# Reshaping an antibody against a carrier domain-containing protein

The target is a carrier domain-containing protein, and the sequence here may represent just one domain of it.

Target sequence: MALTPHAAGRHRVRERRSATMSTAEEISTLLVANFGTDPLAIAPEVSLRHLRLDSLALEELRLIIEDRMGVDLDDVQLSSRDTVGRLVDLVHRKAAA

The binder is an antibody Fv, its heavy and light chains each numbered sequentially.

Starting design: VH: EVQLVESGGGLVQPGGSLRLSCAASGFTISYYAMHWVRQAPGKGLEWVASIDLSSGSTYYADSVKGRFTISADTSKNTAYLQMNSLRAEDTAVYYCARLRNWSIPDVFDYWGQGTLVTVSS VL: DIQMTQSPSSLSASVGDRVTITCRASQSIGNKLAWYQQKPGKAPKLLIYSASSLASGVPSRFSGSRSGTDFTLTISSLQPEDFATYYCQQLYDTSSYTFGQGTKVEIK

Backbone model:
């Protein structure tokens, strides 16, 4: 399944500067800061497993996202097979609600 | 594995046309910006054109505006450079490159092998 | 367009030497600067992104730094495989991704 460009990421491509970080940028920053993830390895097609996030790390990630982005992810089940793109889309939808 | 494979280069007379292709594999181009960068023999790198597939925006270097058109066919996962009104100074190896721009940082993270375009009488 | 001025155009150095290459932007670009290595007949390879961050798999003898609009690539101890041409590139203006003119490093 091709990952459709979502509004979460597109602003950075067109604008020289954006005042607001996209959801993709926020999630990427959290991955780098809290898990030491290589920023260049983060892409919409890449699975959380390929970023070396095991089940403990995924639970930590969920809690960090909830705290830093002010969203409720209680009804979201994250799997290591989920891609970063799917995670970003889920969080983006929750932040808009 | 991400790969970019350029094709369509060759010998062409001044005033002629060529279309270059950049076939992508290992990713879907829709989420990225695709670029052409050229290098004349013995010279440096010169950015030529870009297409941001998320927005459809295109940009061109002043040296090619009005003569070159960048496009893409997402069903074939391929970017193109249509080159018209070719001049001797367009002689170069043409590289396709992917801009990682979905998130920070923006960087040209994958490059093809290049295809040679020679414009000569 | 943002002009990127590299110096020197070329240099010769011995194995083990410390080599510095500079790149000056014609305006502020923040840290939106990459460095590339290109060997003859090959596509460019990313070395440094965001002015000072080392790309994965790049030897630690490579480093990048920024002072205002001046950017520096340093090779702390030149190795035989470092014979190449090096380019800086600004990524601040997303409508025109200009490169420096390149610096050819020759090993004696």
């Amino acid at each position: 399944m091709a990952l459709t460009p979502h509004a979460a990421g597109r602003h950075r491509v067109r604008e020289r500067r954006s005042a607001t970080m996209s959801t993709a940028e926020e999630i990427s920053t959290l991955l780098v800061a809290n898990f030491g993830t290589d920023p260049l390895a983060i892409a919409p097609e890449v699975s959380l497993r390929h970023l070396r996030l095991d089940s403990l790390a995924l639970e930590e990630l969920r809690l960090i996202i909830e705290d830093r982005m002010g969203v409720d992810l209680d009804d979201v089940q994250l799997s290591s097979r989920d891609t970063v793109g799917r995670l970003v889309d889920l969080v983006h939808r929750k932040a808009a609600a | 594995e991400v790969q970019l494979v350029e094709s369509g280069g060759g010998l062409v007379q001044p005033g002629g046309s060529l279309r270059l292709s950049c076939a992508a594999s290992g990713f879907t181009i829709s989420y990225y910006a695709m670029h052409w960068v050229r290098q004349a023999p013995g010279k440096g790198l010169e950015w030529v054109a870009s297409i941001d597939l998320s927005s459809g925006s295109t940009y061109y270097a002043d040296s090619v505006k009005g003569r070159f058109t960048i496009s893409a066919d997402t069903s074939k996962n391929t970017a193109y450079l249509q080159m018209n009104s070719l001049r001797a100074e367009d002689t170069a190896v043409y590289y396709c490159a992917r801009l990682r721009n979905w998130s920070i940082p923006d960087v040209f993270d994958y490059w093809g092998q290049g295809t040679l375009v020679t414009v000569s009488s | 367009d943002i002009q990127m001025t590299q110096s020197p155009s070329s240099l010769s150095a011995s194995v083990g030497d410390r080599v510095t290459i500079t790149c000056r932007a014609s305006q502020s670009i923040g840290n939106k600067l990459a460095w590339y290595q290109q060997k003859p007949g090959k596509a460019p390879k990313l070395l440094i992104y965001s002015a000072s961050s080392l790309a994965s798999g790049v030897p630690s003898r490579f480093s990048g730094s920024r002072s205002g609009t001046d950017f520096t690539l340093t090779i702390s101890s030149l190795q035989p495989e470092d014979f190449a041409t090096y380019y800086c590139q600004q990524l601040y203006d997303t409508s025109s991704y200009t490169f420096g003119q390149g610096t050819k490093v020759e090993i004696k």

The site combines helical target residues (A24, E25, S28, T29, P39, L40, V84, G85, V88) with loop residues (D38 and I42 through E45). It offers nonpolar surface, exposed backbone and acidic side chains.

Every structure and effect below is computed, and none has been confirmed by experiment. Each mutant is built on the running best and compared with it, beginning with the starting design.

## Heavy T28S/S54Y/P105F and light Y92G

Q: What happens when all three heavy CDRs and CDR-L3 change together?

A: Computed binding goes down sharply, and the mutant has no reliable pose. Heavy P105 lay against target L40, and light Y92 hydrogen-bonded to target R16, while heavy T28 and S54 only grazed the target. Glycine removes that hydrogen-bonding side chain and phenylalanine may crowd L40, but neither effect is isolated.

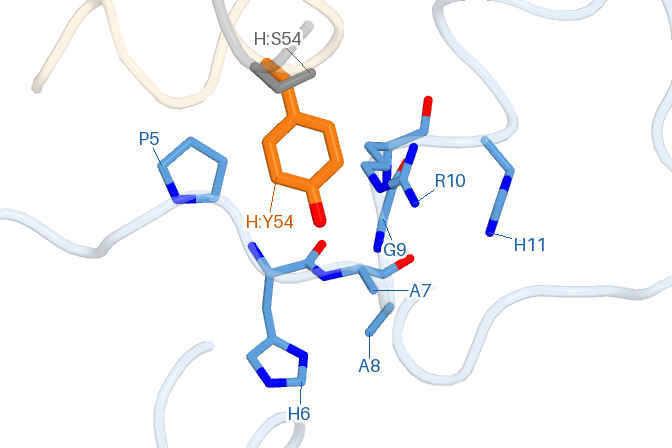
Heavy S54Y overlaid on the earlier pose near target P5 through H11, with old side chains gray, new ones orange and target residues blue. Here and below, any dashes link polar atoms that lie close in one sampled model; the text counts only contacts that most of the models share.

## Light Y49L

Q: Can leucine stand in for this framework tyrosine?

A: The mutant is predicted to bind much worse, with no dependable placement. Light Y49 rested against target L40. Leucine is also hydrophobic, so the loss suggests that the ring's reach or flat shape matters.

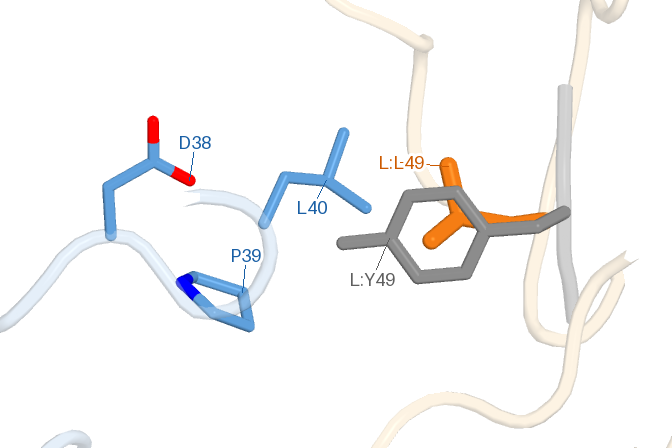
Light Y49L beside target D38, P39 and L40.

## Heavy S30V/Y31Q/W102Y and light Y49M

Q: How does the design respond to replacing three aromatics and a serine?

A: Computed binding falls steeply, leaving the pose uncertain. Heavy W102 covered target A24, A43, P44, V84, G85 and V88, a patch that the smaller tyrosine may fill poorly. Heavy Y31 touched target P5 and P44, and heavy S30 had no stable contact. Light Y49 also goes, so the tryptophan cannot be singled out.

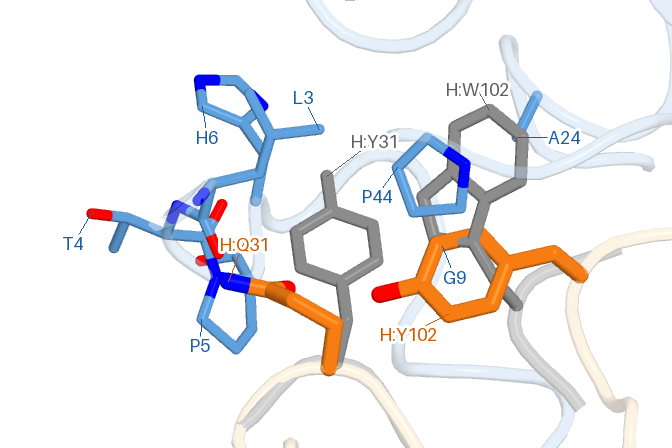
Heavy W102Y/Y31Q overlaid on the earlier pose near target P5, A24 and P44.

## Heavy F27K/N101F and light Q27E/Y49I

Q: What comes of adding two charges and two nonpolar side chains?

A: Predicted binding is far worse, and no convincing complex emerges. Heavy F27 only brushed target E45, while heavy N101 and light Q27 had no lasting contacts. Removing light Y49 from target L40 is again a plausible cause, though heavy F27 may also support its own loop.

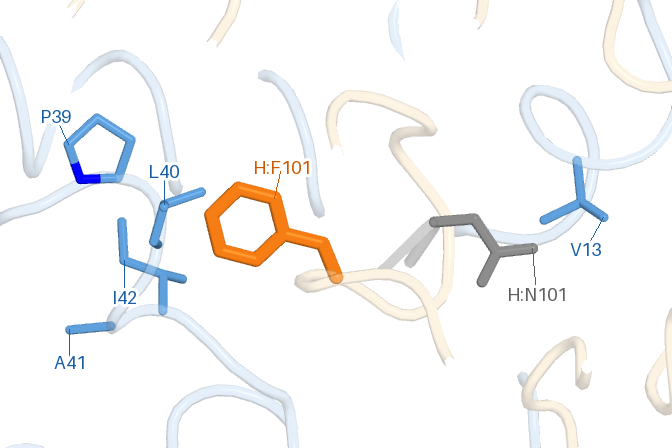
Heavy N101F overlaid on the earlier pose near target V13 and P39 through I42.

## Heavy Y31D/R100A/S103Y/D106L

Q: What does reworking CDR-H3 alongside one CDR-H1 position do?

A: Computed binding drops a long way, with no trustworthy pose. Heavy R100 hydrogen-bonded to the backbone of target P39 and I42, which alanine's side chain cannot do. Heavy S103 bonded to target S28 and the A24 backbone, where tyrosine may be too bulky. The roles of the other two substitutions cannot be separated out.

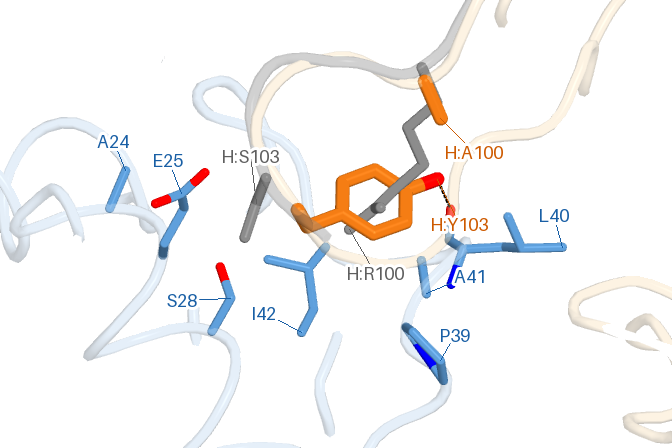
Heavy S103Y/R100A near target A24, S28, P39 and I42.

## Heavy S55G/R100L/S103V and light T94D

Q: How do two aliphatic CDR-H3 residues fare, with changes in CDR-H2 and CDR-L3?

A: This mutant is predicted to bind far worse and cannot be placed with confidence. Leucine and valine lack the hydrogen-bonding groups of heavy R100 and S103, a likely cost. Heavy S55 made no stable contact, and light T94 only skimmed target V13, R14 and E15.

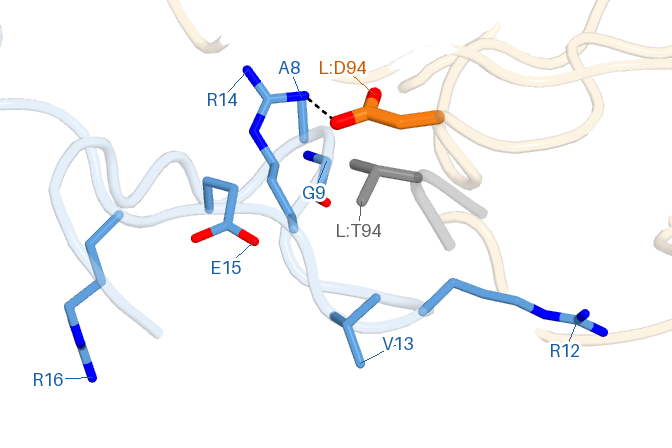
Light T94D near target R12 through R16.

## Heavy T28M/Y31F/Y32I/D52W

Q: What if CDR-H1 and CDR-H2 become more hydrophobic?

A: Computed binding goes down heavily, and the pose is unresolved. Heavy Y32 hydrogen-bonded to target E45, which isoleucine cannot reproduce. Tryptophan also adds bulk where heavy D52 met target V13. Either could contribute, as could the other substitutions.

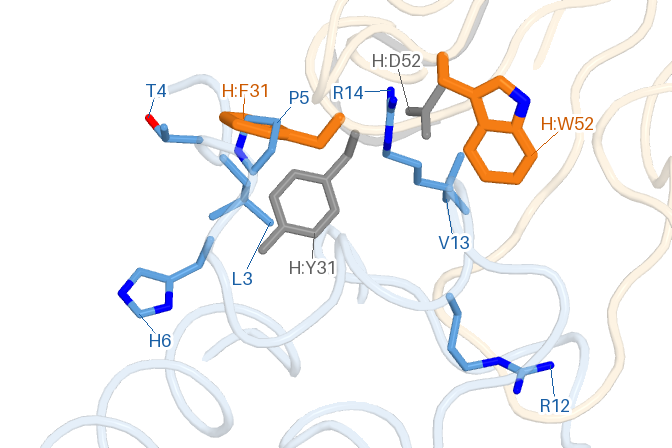
Heavy Y31F/D52W overlaid on the earlier pose near target P5 and V13.

## Heavy R100F

Q: What does an aromatic ring do in place of this CDR-H3 arginine?

A: The design is predicted to bind worse. Phenylalanine keeps the contact with target L40 and leans on I42, but the hydrogen bonds to the P39 and I42 backbone disappear. The pose moves, and heavy S103 loses its bond to target S28. Nonpolar packing apparently cannot make up for arginine's donors, which suit exposed backbone carbonyls.

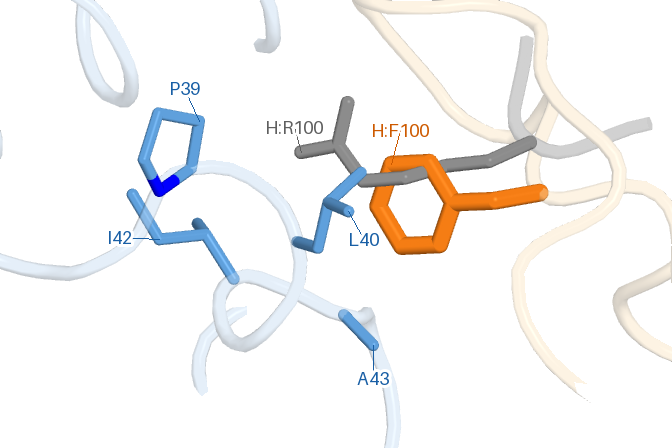
Heavy R100F beside target P39, L40, I42 and A43.

## Heavy S57T

Q: Does an extra methyl group matter here in CDR-H2?

A: Computed binding is essentially unchanged. Neither serine nor threonine holds a steady contact with the target, which fits the neutral result. The starting design remains the running best.

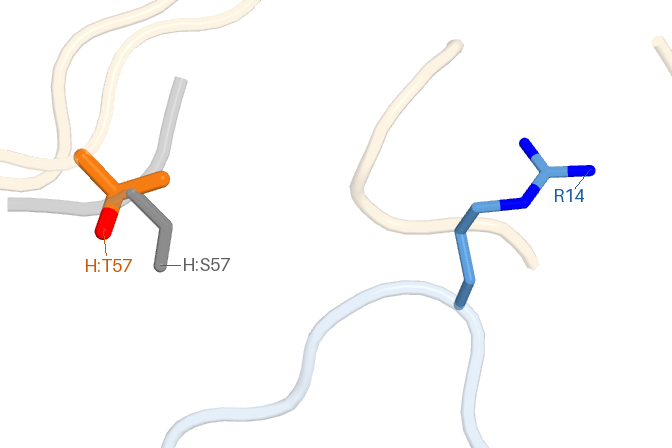
Heavy S57T near target R14.

## Heavy S57A and light K32I/Y49I/A55R

Q: What follows from three light-chain substitutions and one in CDR-H2?

A: A large drop in computed binding follows, with no credible pose. Heavy S57 and light K32 had no stable contacts. Light Y49 and, faintly, light A55 both met target L40, so exchanging the ring and adding a long, charged neighbor may spoil the fit there.

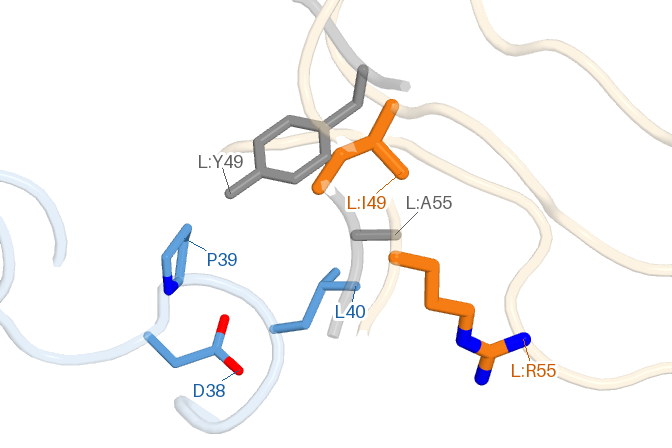
Light Y49I/A55R near target D38, P39 and L40.

## Heavy Y31V/D106L and light A55T/S56T

Q: How do two threonines in CDR-L2 combine with two aliphatic heavy-chain residues?

A: Computed binding goes up, and all four substitutions enter the running best. Light T56 hydrogen-bonds to target D38, which serine only grazed. Heavy V31 gives up tyrosine's packing on target P5 and just brushes P44. Light T55 remains marginal at target L40, and heavy position 106 still has no steady contact.

The pose also shifts. Heavy Y32 moves its packing from target E45 to P44, and heavy R98 gains a salt bridge with E45. Better pairing with the target's acidic residues may explain the gain, but no single substitution can be credited.

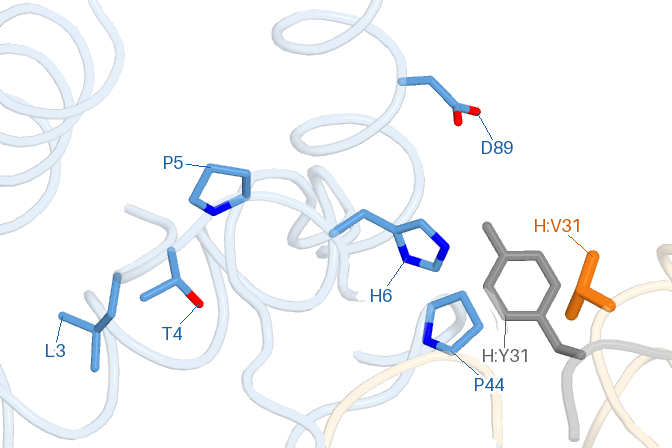
Heavy Y31V near target P5 and P44.

## Heavy S103L

Q: What happens when this CDR-H3 serine becomes leucine?

A: The mutant is predicted to bind much worse. Leucine packs against target A24, E25 and I42, but the hydrogen bonds to S28 and the A24 backbone are gone. In the altered pose, heavy W102 reaches target M21, while heavy Y32 leaves target P44 and heavy I104 leaves target E25. The added packing seems a poor trade for a hydroxyl.

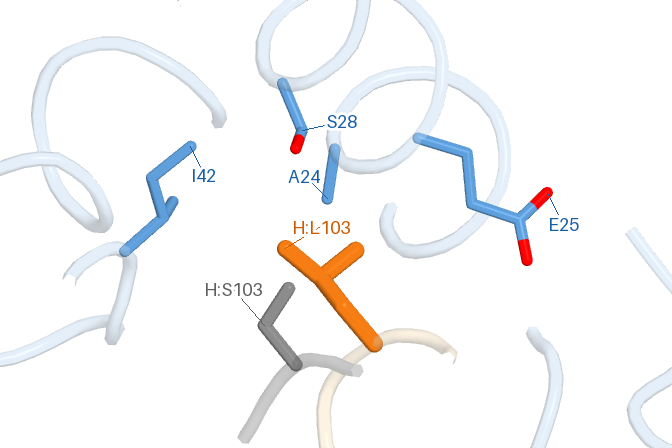
Heavy S103L among target A24, E25, S28 and I42.

## Heavy S103K

Q: And what about lysine at the same position?

A: Computed binding plunges, and no reliable pose remains. Lysine can donate hydrogen bonds, and target E25 is nearby, but its long side chain probably overshoots the spot where serine met target A24 and S28.

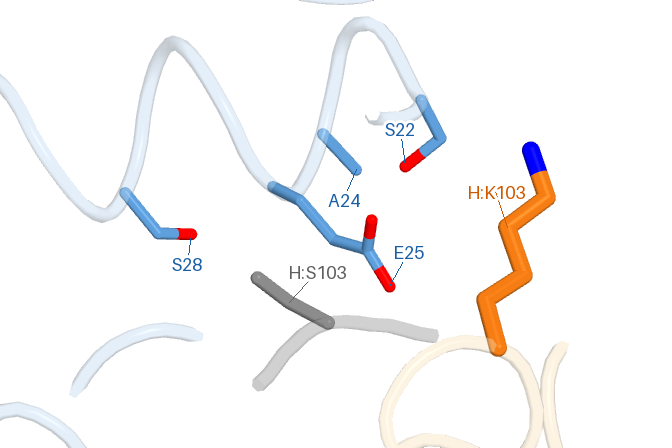
Heavy S103K overlaid on the earlier pose near target S22, A24, E25 and S28.

## Heavy S103D

Q: How does a short, acidic side chain compare?

A: It too is predicted to bind far worse, with its placement uncertain. Aspartate's carboxylate cannot donate a hydrogen bond to the backbone carbonyl of target A24, and it may repel target E25. Being compact and polar appears insufficient.

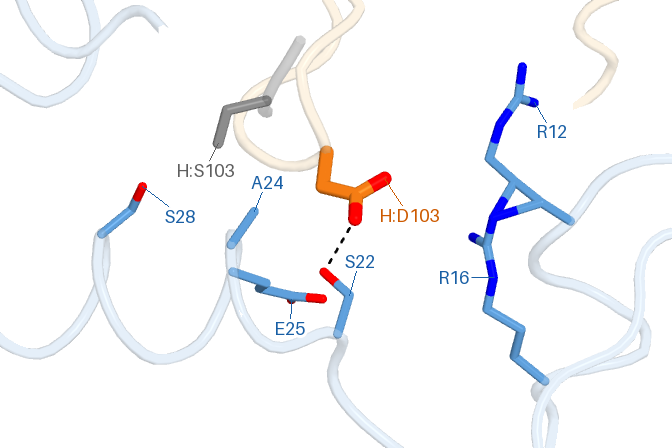
Heavy S103D near target A24, E25 and S28.

## Heavy G26N/S103M/P105G and light S28G

Q: What is the effect of two CDR-H3 substitutions plus one in each CDR1?

A: Computed binding goes down steeply, without a settled pose. Methionine lacks the hydroxyl of heavy S103, while glycine removes the heavy P105 ring from target L40 and may loosen the loop. Heavy G26 hardly reached target E45, and light S28 had no steady contact. The individual costs are unknown.

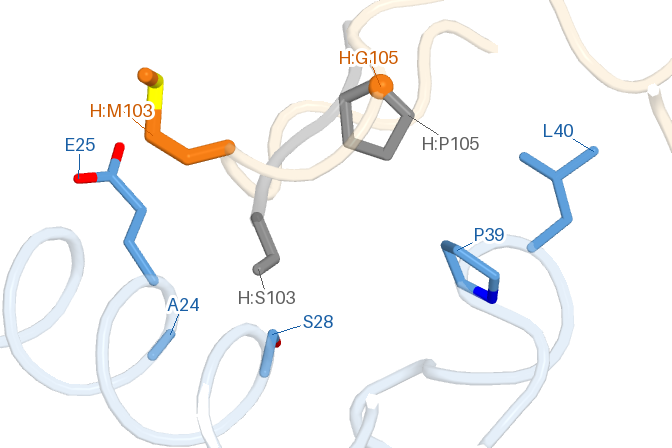
Heavy S103M/P105G near target A24, S28 and L40.

## Light T55L

Q: What does a larger, nonpolar residue do at this CDR-L2 position?

A: Predicted binding gets worse, so light T55 stays. Threonine and leucine both make only glancing contact with target L40, and the contacts do not explain the difference.

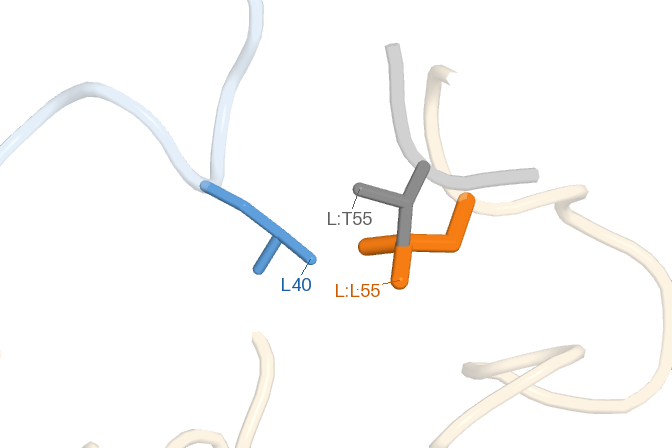
Light T55L beside target L40.

## Heavy S103T

Q: How does threonine compare with serine in CDR-H3?

A: The mutant is predicted to bind better and becomes the running best. Threonine keeps the hydrogen bonds to target S28 and the A24 backbone, along with the packing on A24, while the pose shifts. Its methyl group may steady the hydroxyl or improve the fit, though no new contact accounts for the gain.

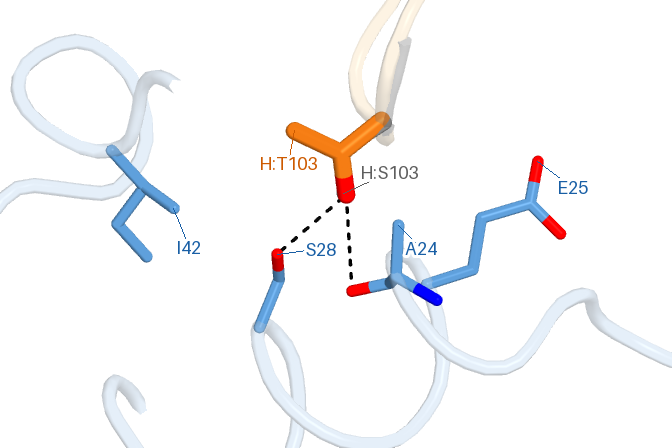
Heavy S103T among target A24, E25, S28 and I42.

## The final design

The best design overall carries heavy Y31V/S103T/D106L and light A55T/S56T. It is predicted to bind far better than the start, with a confidently modelled interface.

Final design: VH: EVQLVESGGGLVQPGGSLRLSCAASGFTISVYAMHWVRQAPGKGLEWVASIDLSSGSTYYADSVKGRFTISADTSKNTAYLQMNSLRAEDTAVYYCARLRNWTIPLVFDYWGQGTLVTVSS VL: DIQMTQSPSSLSASVGDRVTITCRASQSIGNKLAWYQQKPGKAPKLLIYSASSLTTGVPSRFSGSRSGTDFTLTISSLQPEDFATYYCQQLYDTSSYTFGQGTKVEIK

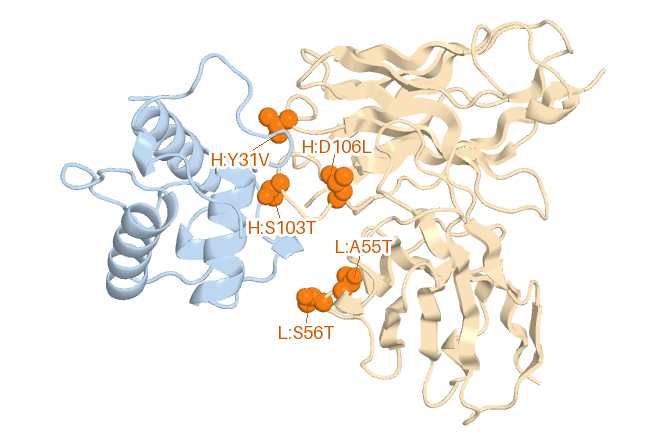
The whole final complex, with the target pale blue, the binder pale orange and side chains that differ from the start as orange spheres.

## What this target wants from a binder

The predictions favor an interface centered on CDR-H3. Heavy position 103 wants a small hydroxyl side chain, preferably threonine, for target S28 and the A24 backbone. Heavy R100 supplies donors to the backbone of target P39 and I42. Heavy W102 spans the largely nonpolar patch around target A24, P44 and V88, and heavy I104 rests on target E25, although neither is tested alone.

Around that center, the models favor surrounding target L40 with light Y49, heavy P105 and heavy R100. Hydroxyls meet the acidic edges, with heavy Y32 bonding to target E45 and light T56 to target D38, though their individual contributions remain untested.

The predictions argue against long, charged or purely nonpolar residues at heavy 103, phenylalanine at heavy 100, aliphatic replacements for light Y49, and leucine at light 55. Above all, they disfavor trading well-placed hydrogen bonds for extra hydrophobic bulk.